# Editing a helical minibinder against bacterial aspartate kinase

The surface of bacterial aspartate kinase covered by this 64-residue minibinder consists mostly of β-strands, bordered by loops and helices, with hydrophobic side chains lying among polar ones. All structures and binding effects described here were predicted by computation, and none was measured.

Target sequence: MSFGEKIKVGGIMAHSGLASISVHSVSKRDDNIGIILHSLGKKNINLEFIVHHLNINGNGDLTFCIDKNKLELALGVIEEVKSLIEIEEISYHPEVAILSVFGPHFREKPLISGLMFNALGKAGIHILAISTSISSCSCLININQMEEAIKALYNVFEAPPLTNFIR

Starting binder: SEAQEMIAEAEEAIENIEELTREEFEAGIERWYEVAVETEDEDERAELFRLMERVASLFALLNQ

Folding the sequences together gives this model.
């Protein structure tokens, strides 16, 4: 294990003030995800951290985050949508944070995600969901572990100081 | 500022996400990242990163 050397990344972001909602067993029909997104948009509910996982049987789970103060409104919207599409279950976490590491595109992505989740795992952080993209690696965590998780990332990554999304 | 221009560009990409091609998506992310890492204003840099994550999440959802 290398000591004293940190991997440089473009930034580390923590976004709090969020709740998460998971919609279970949304079928792969193209219009079901669209119906959910459209219905939430009509209520001016902005979505953060949107992931969808399809099961072998063609159903899957959609997970996303919203302003925690809009949780009851969002749950009501999804309950109404149940009359239009098949949904087995709706679950939520009332206080979560998104923790992200931003790095160079493509060639740095596997290294960044591996280091990130190894550091979080060693720190005992319970990861609720993971999303990766071309230039970022993000996870959803319970708000009460946010400070420990941020510290764990700065032990592995060199990045500008964390600020500004926590409001 | 250049950061504000990229923020507006990313917001427009979100509004037109269903018409965004893979090439446009990848070029946008690269451009937004390059500006974000050079942005000294912490609020603007953070907003760029947040928008990049949001564009990527929506693009992945709609193009799987």

The binder met the target through helices 2 and 3. Each design was compared with the parent sequence, meaning the best one up to that point.

## 1. L61F

Binder Leu61, near the end of helix 3, rested against target Ile33, Leu37 and His52. Phenylalanine was predicted to be deleterious. The binder could no longer be placed reliably, perhaps because a rigid ring fitted this patch less well than leucine.

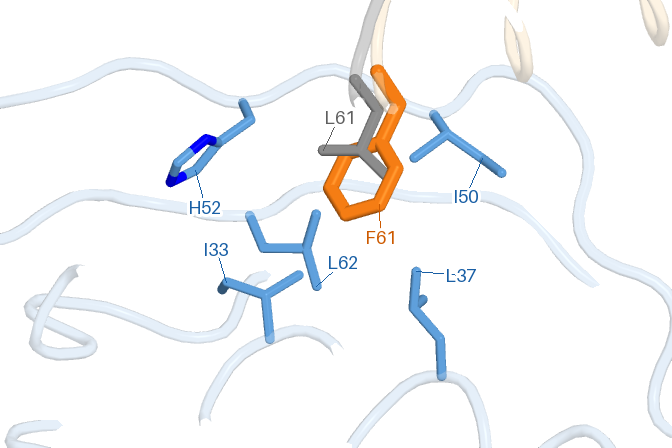
L61F beside target Ile33, Leu37, Ile50 and His52, with the old side chain gray, the new one orange and target residues blue. Each close-up shows one of several predicted models, with close polar atoms joined by dashes; the text follows the consensus of the predictions, so the two can differ.

## 2. A60N

Binder Ala60, in helix 3, had no consistent target contact. Asparagine was predicted to boost binding greatly, and the edit was kept. Asn60 hydrogen-bonded to the backbone of target Thr132, probably anchoring the helix end as a methyl group could not. Binder Glu53 also gained a hydrogen bond to target Ser138.

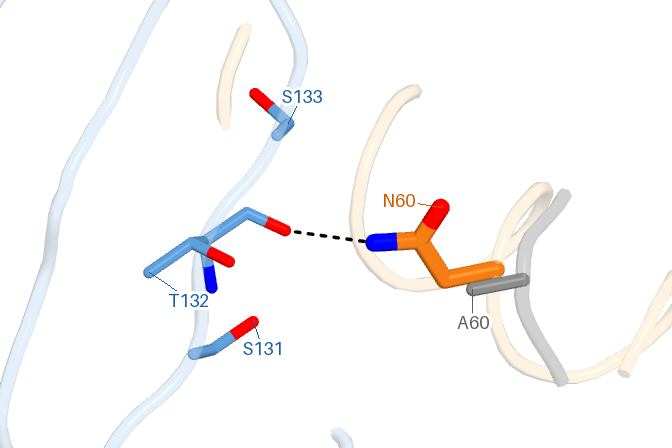
A60N with target Ser131, Thr132 and Ser133.

## 3. F49H

Binder Phe49, in helix 3, lay against target Gly11, Met13, Phe102 and Thr163. Histidine was predicted to be very harmful. No dependable binding arrangement emerged, suggesting that a smaller, polar ring was a poor substitute on this largely nonpolar patch.

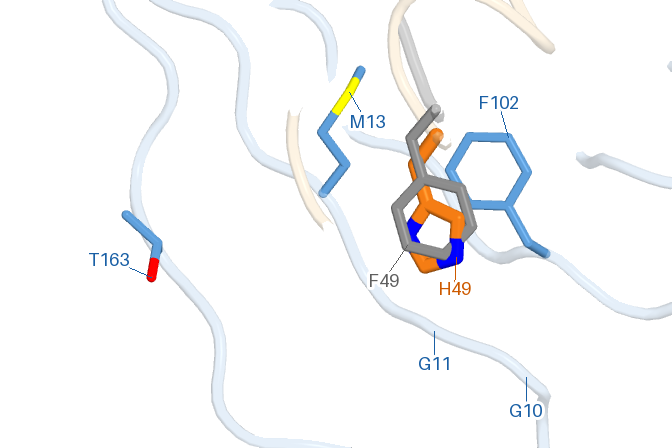
F49H with target Gly11, Met13, Phe102 and Thr163.

## 4. F49E

The same binder phenylalanine, seated against target Met13 and Phe102, became glutamate. This was predicted to diminish binding sharply. The binder's placement was again uncertain; burying a carboxylate where the ring had been would probably be costly.

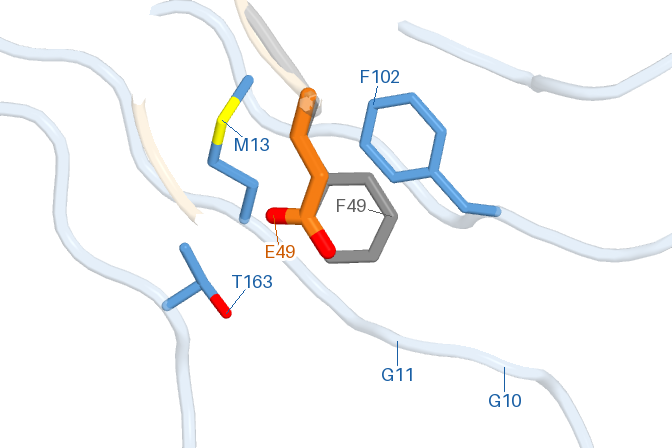
F49E overlaid on the parent's pose, with target Gly11, Met13, Phe102 and Thr163.

## 5. F25Y and E30Q

In the parent's helix 2, Phe25 had no lasting target contact and Glu30 only grazed target His105. The pair of edits was predicted to be beneficial, and both were carried forward. Tyr25 brushed target Ser133 and Ile134, Gln30 still grazed His105, and binder Ser57 gained a hydrogen bond to the backbone of target Ile50. These contacts offered no clear explanation, and neither edit could be credited alone.

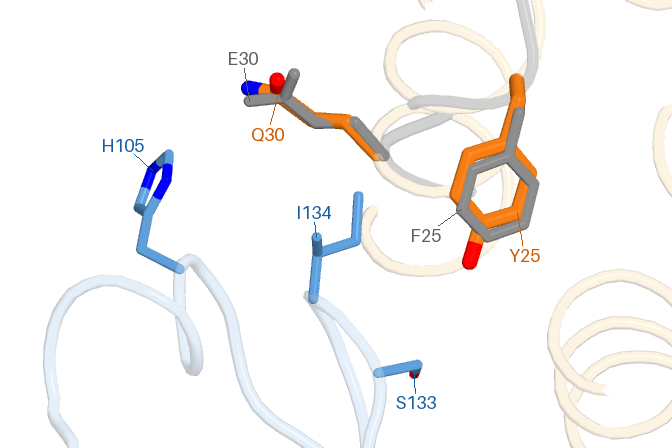
F25Y and E30Q with target His105, Ser133 and Ile134.

## 6. I29E

Binder Ile29, in helix 2, leaned on target Ile134. Glutamate was predicted to be helpful and entered the parent sequence. Glu29 lay against target Ile134 and Ser135 and hydrogen-bonded to Ser133 and the Ser135 backbone. Its carboxylate probably suited the loop's hydroxyl and amide groups, while its methylenes preserved some packing.

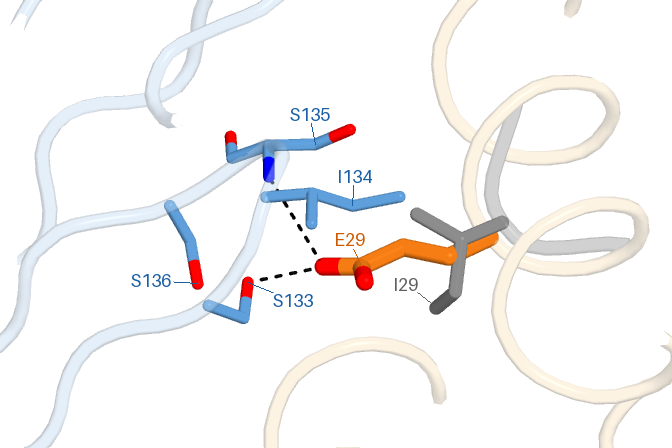
I29E with target Ser133, Ile134, Ser135 and Ser136.

## 7. F49I and L61Y

In binder helix 3, Phe49 contacted target Met13, Phe102 and Thr163, while Leu61 contacted target Ile33, Leu37, Ile50 and His52. Together the edits were predicted to be strongly deleterious. Both new residues kept those partners, but the intervening binder residues Met52, Arg54 and Ser57 lost contacts. The altered shapes may have unseated the helix, though their separate effects were unresolved.

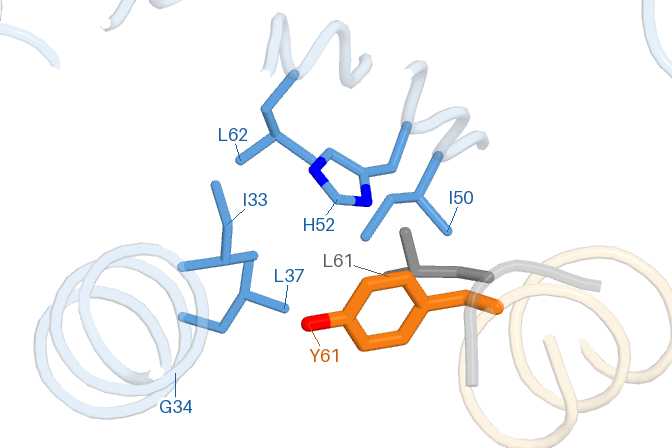
L61Y with target Ile33, Leu37, Ile50 and His52.

## 8. S57V

Binder Ser57, in helix 3, sat against target Phe49 and Ile50 and hydrogen-bonded to the Ile50 backbone. Valine was predicted to diminish binding substantially. Val57 retained only the packing against Ile50. This close approach to the strand probably called for a small side chain with a hydroxyl.

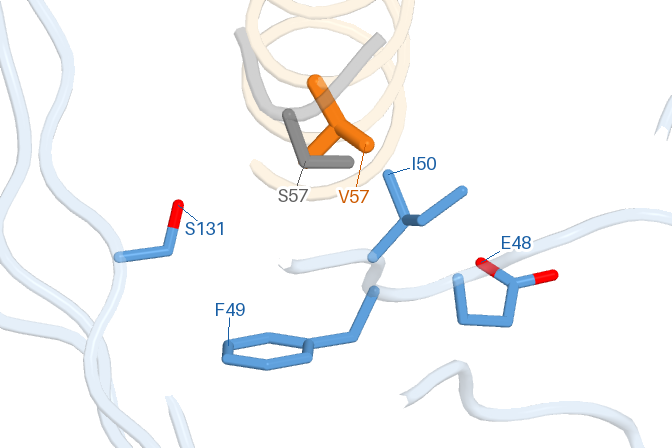
S57V with target Glu48, Phe49, Ile50 and Ser131.

## 9. L58A

Binder Leu58, also in helix 3, rested on target Ile50. Shortening it to alanine was predicted to be neutral, and the parent sequence stayed unchanged. Ala58 scarcely reached Ile50, implying that this contact contributed little.

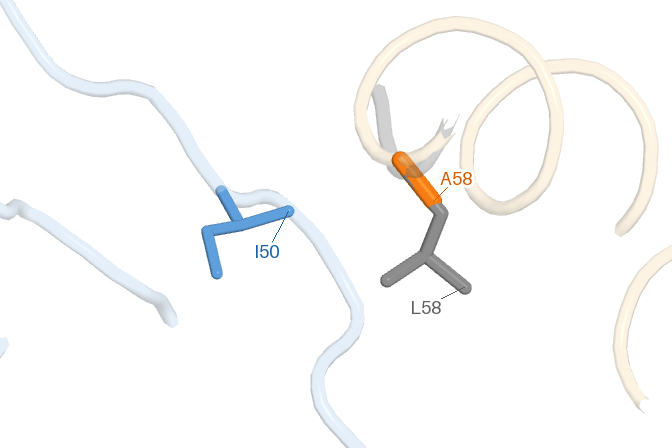
L58A with target Ile50.

## 10. L61E

Glutamate replaced binder Leu61, which lay among target Ile33, Leu37, Ile50 and His52. The edit was predicted to be harmful. Glu61 contacted target Ile50, Val51 and His52 and hydrogen-bonded to the His52 backbone, but left Ile33 and Leu37. The new bond apparently did not repay the loss of leucine's hydrophobic fit.

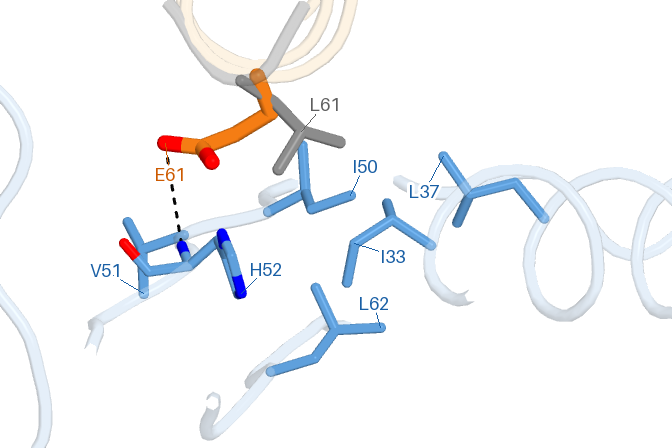
L61E with target Ile33, Leu37, Ile50, Val51 and His52.

## 11. R50F

Binder Arg50, in helix 3, touched target His15 and Phe165, formed a salt bridge with Glu48 and lay near the like-charged Arg167. Phenylalanine was predicted to be harmless but was not adopted. The ring met His15, Glu48 and Phe165, while binder Glu47 and Arg54 formed salt bridges with target Arg167 and Glu48, respectively. These gains may have offset the lost bridge and other nearby contacts.

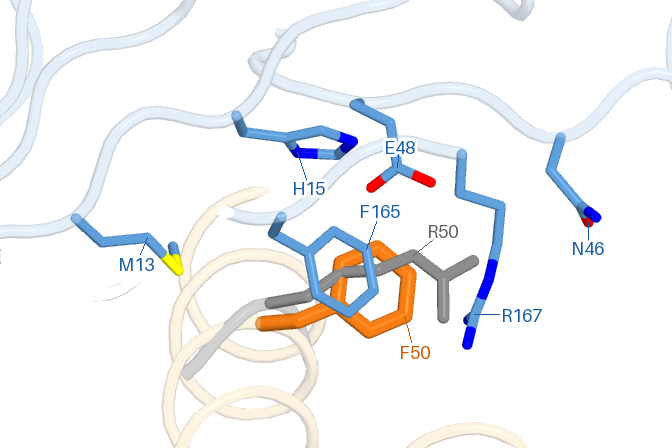
R50F with target His15, Glu48, Phe165 and Arg167.

## 12. L58V

Binder Leu58, lying against target Ile50, became valine. The effect was predicted to be neutral, and leucine was retained. Like alanine, valine made only glancing contact with Ile50, again suggesting a peripheral role for this position.

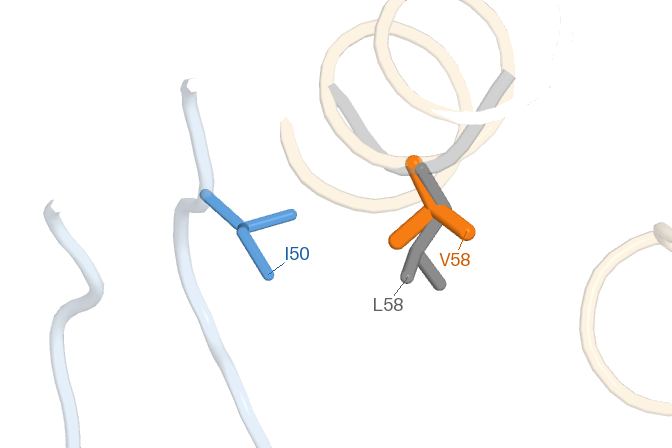
L58V with target Ile50.

## 13. E26Q and N60H

Binder Glu26, in helix 2, formed a salt bridge with target Arg107 and touched Ile134, while binder Asn60 bonded to the target's Thr132 backbone. The combination was predicted to diminish binding. Gln26 kept Ile134 but lost the bridge, and His60 traded its backbone bond for a hydrogen bond to Arg107 and contact with target Ser133. Either loss, or both, could have been responsible.

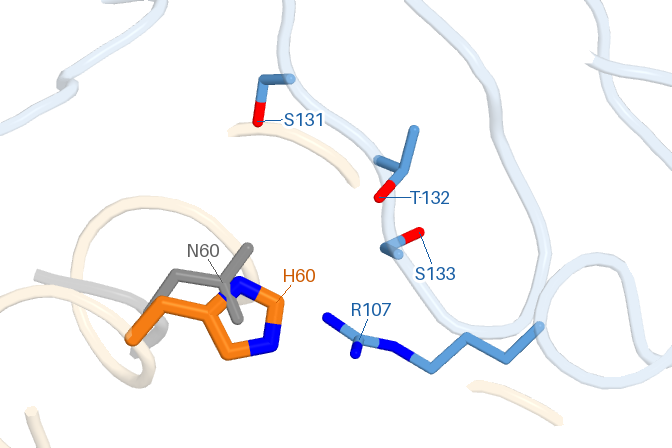
N60H with target Arg107, Ser131, Thr132 and Ser133.

## 14. V37N

Binder Val37, in helix 2, covered target Gly10. Asparagine was predicted to be highly deleterious. Asn37 hardly met Gly10, and the distant bond from binder Asn60 to target Thr132 disappeared. A nonpolar side chain on the flat glycine surface may have helped seat the whole binder.

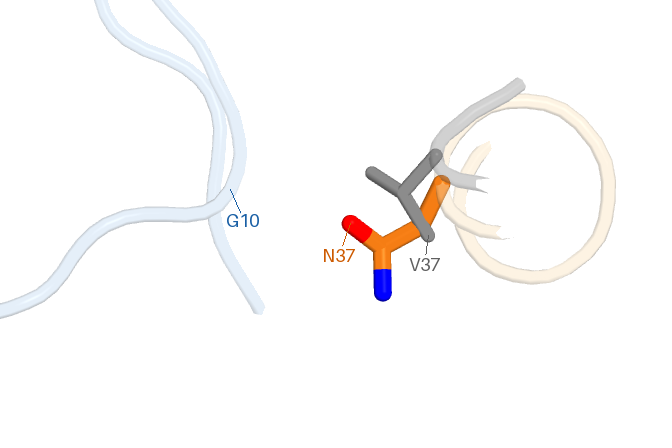
V37N with target Gly10.

## 15. Q30N

Binder Gln30, in helix 2, had no persistent partner in this parent. Asparagine was predicted to be neutral and was not carried forward. It only skimmed target Ile134 and Ser135, consistent with a position at the rim of the interface.

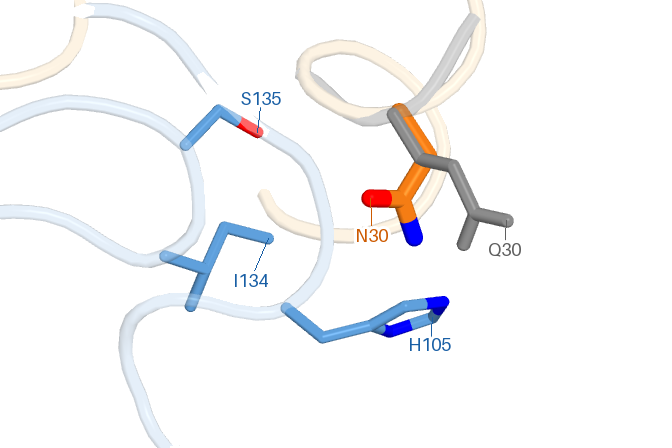
Q30N with target His105, Ile134 and Ser135.

## 16. Y33K

Binder Tyr33, in helix 2, spread across target Gly10, Phe102, Gly103, Pro104 and Ser135. Lysine was predicted to be severely harmful. Lys33 lost Gly10 and Phe102, and the salt bridge from binder Glu26 to target Arg107 also went. A slender, charged chain probably could not replace the broad ring.

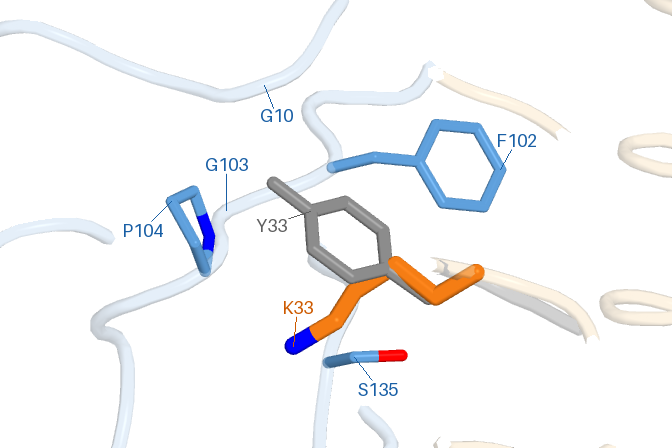
Y33K with target Gly10, Phe102, Gly103, Pro104 and Ser135.

## 17. E53V

Binder Glu53, in helix 3, touched target Phe102 and hydrogen-bonded to Ser136 and Ser138. Valine was predicted to boost binding and was kept. Val53 gave up both hydrogen bonds but stayed against Phe102. Those bonds may not have covered the cost of stripping water from a carboxylate beside an aromatic ring and near target Glu48.

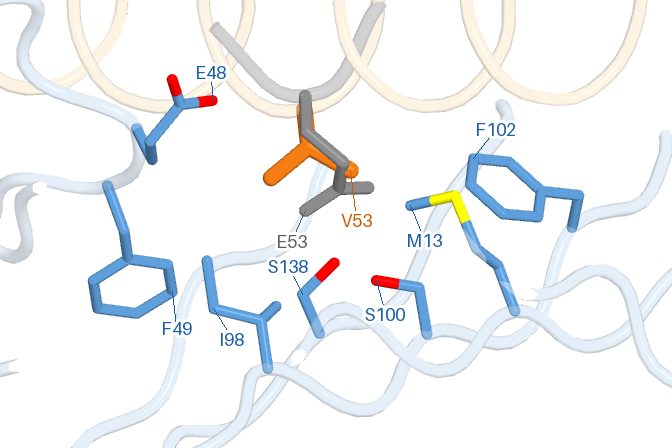
E53V with target Met13, Glu48, Phe102 and Ser138.

## The best design

Design 17, carrying F25Y, I29E, E30Q, E53V and A60N, was the best overall. Together its edits were predicted to boost binding greatly over the start, and its interface was modelled with confidence.

Final binder: SEAQEMIAEAEEAIENIEELTREEYEAGEQRWYEVAVETEDEDERAELFRLMVRVASLFNLLNQ

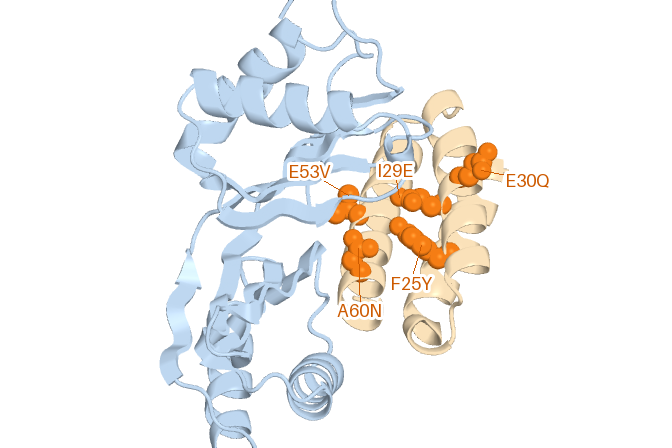
The whole final complex, with the target pale blue, the binder pale orange and side chains that differ from the start as orange spheres.

## What this target wants

The predictions favored a nonpolar center around target Phe102, built from the binder's aromatic Tyr33 and Phe49 alongside Met52 and Val53. On either side, they favored aliphatic residues: binder Val37 over target Gly10, and binder Leu61 against target Ile33, Ile50 and His52.

Around that center, they favored polar side chains with specific partners. Binder Ser57 and Asn60 bonded to the target backbone at Ile50 and Thr132, and binder Glu29 engaged the target loop from Ser133 to Ser135. Binder Glu26 paired with target Arg107, though its contribution was never isolated. Binder positions 30, 50 and 58 tolerated the edits tried.

The predictions argued against histidine or glutamate at binder position 49, lysine at 33, asparagine at 37, valine at 57, and a ring or negative charge at 61. Hydrogen bonds alone were an unreliable guide, since glutamate made them at both 53 and 61, yet an aliphatic side chain was preferred at each.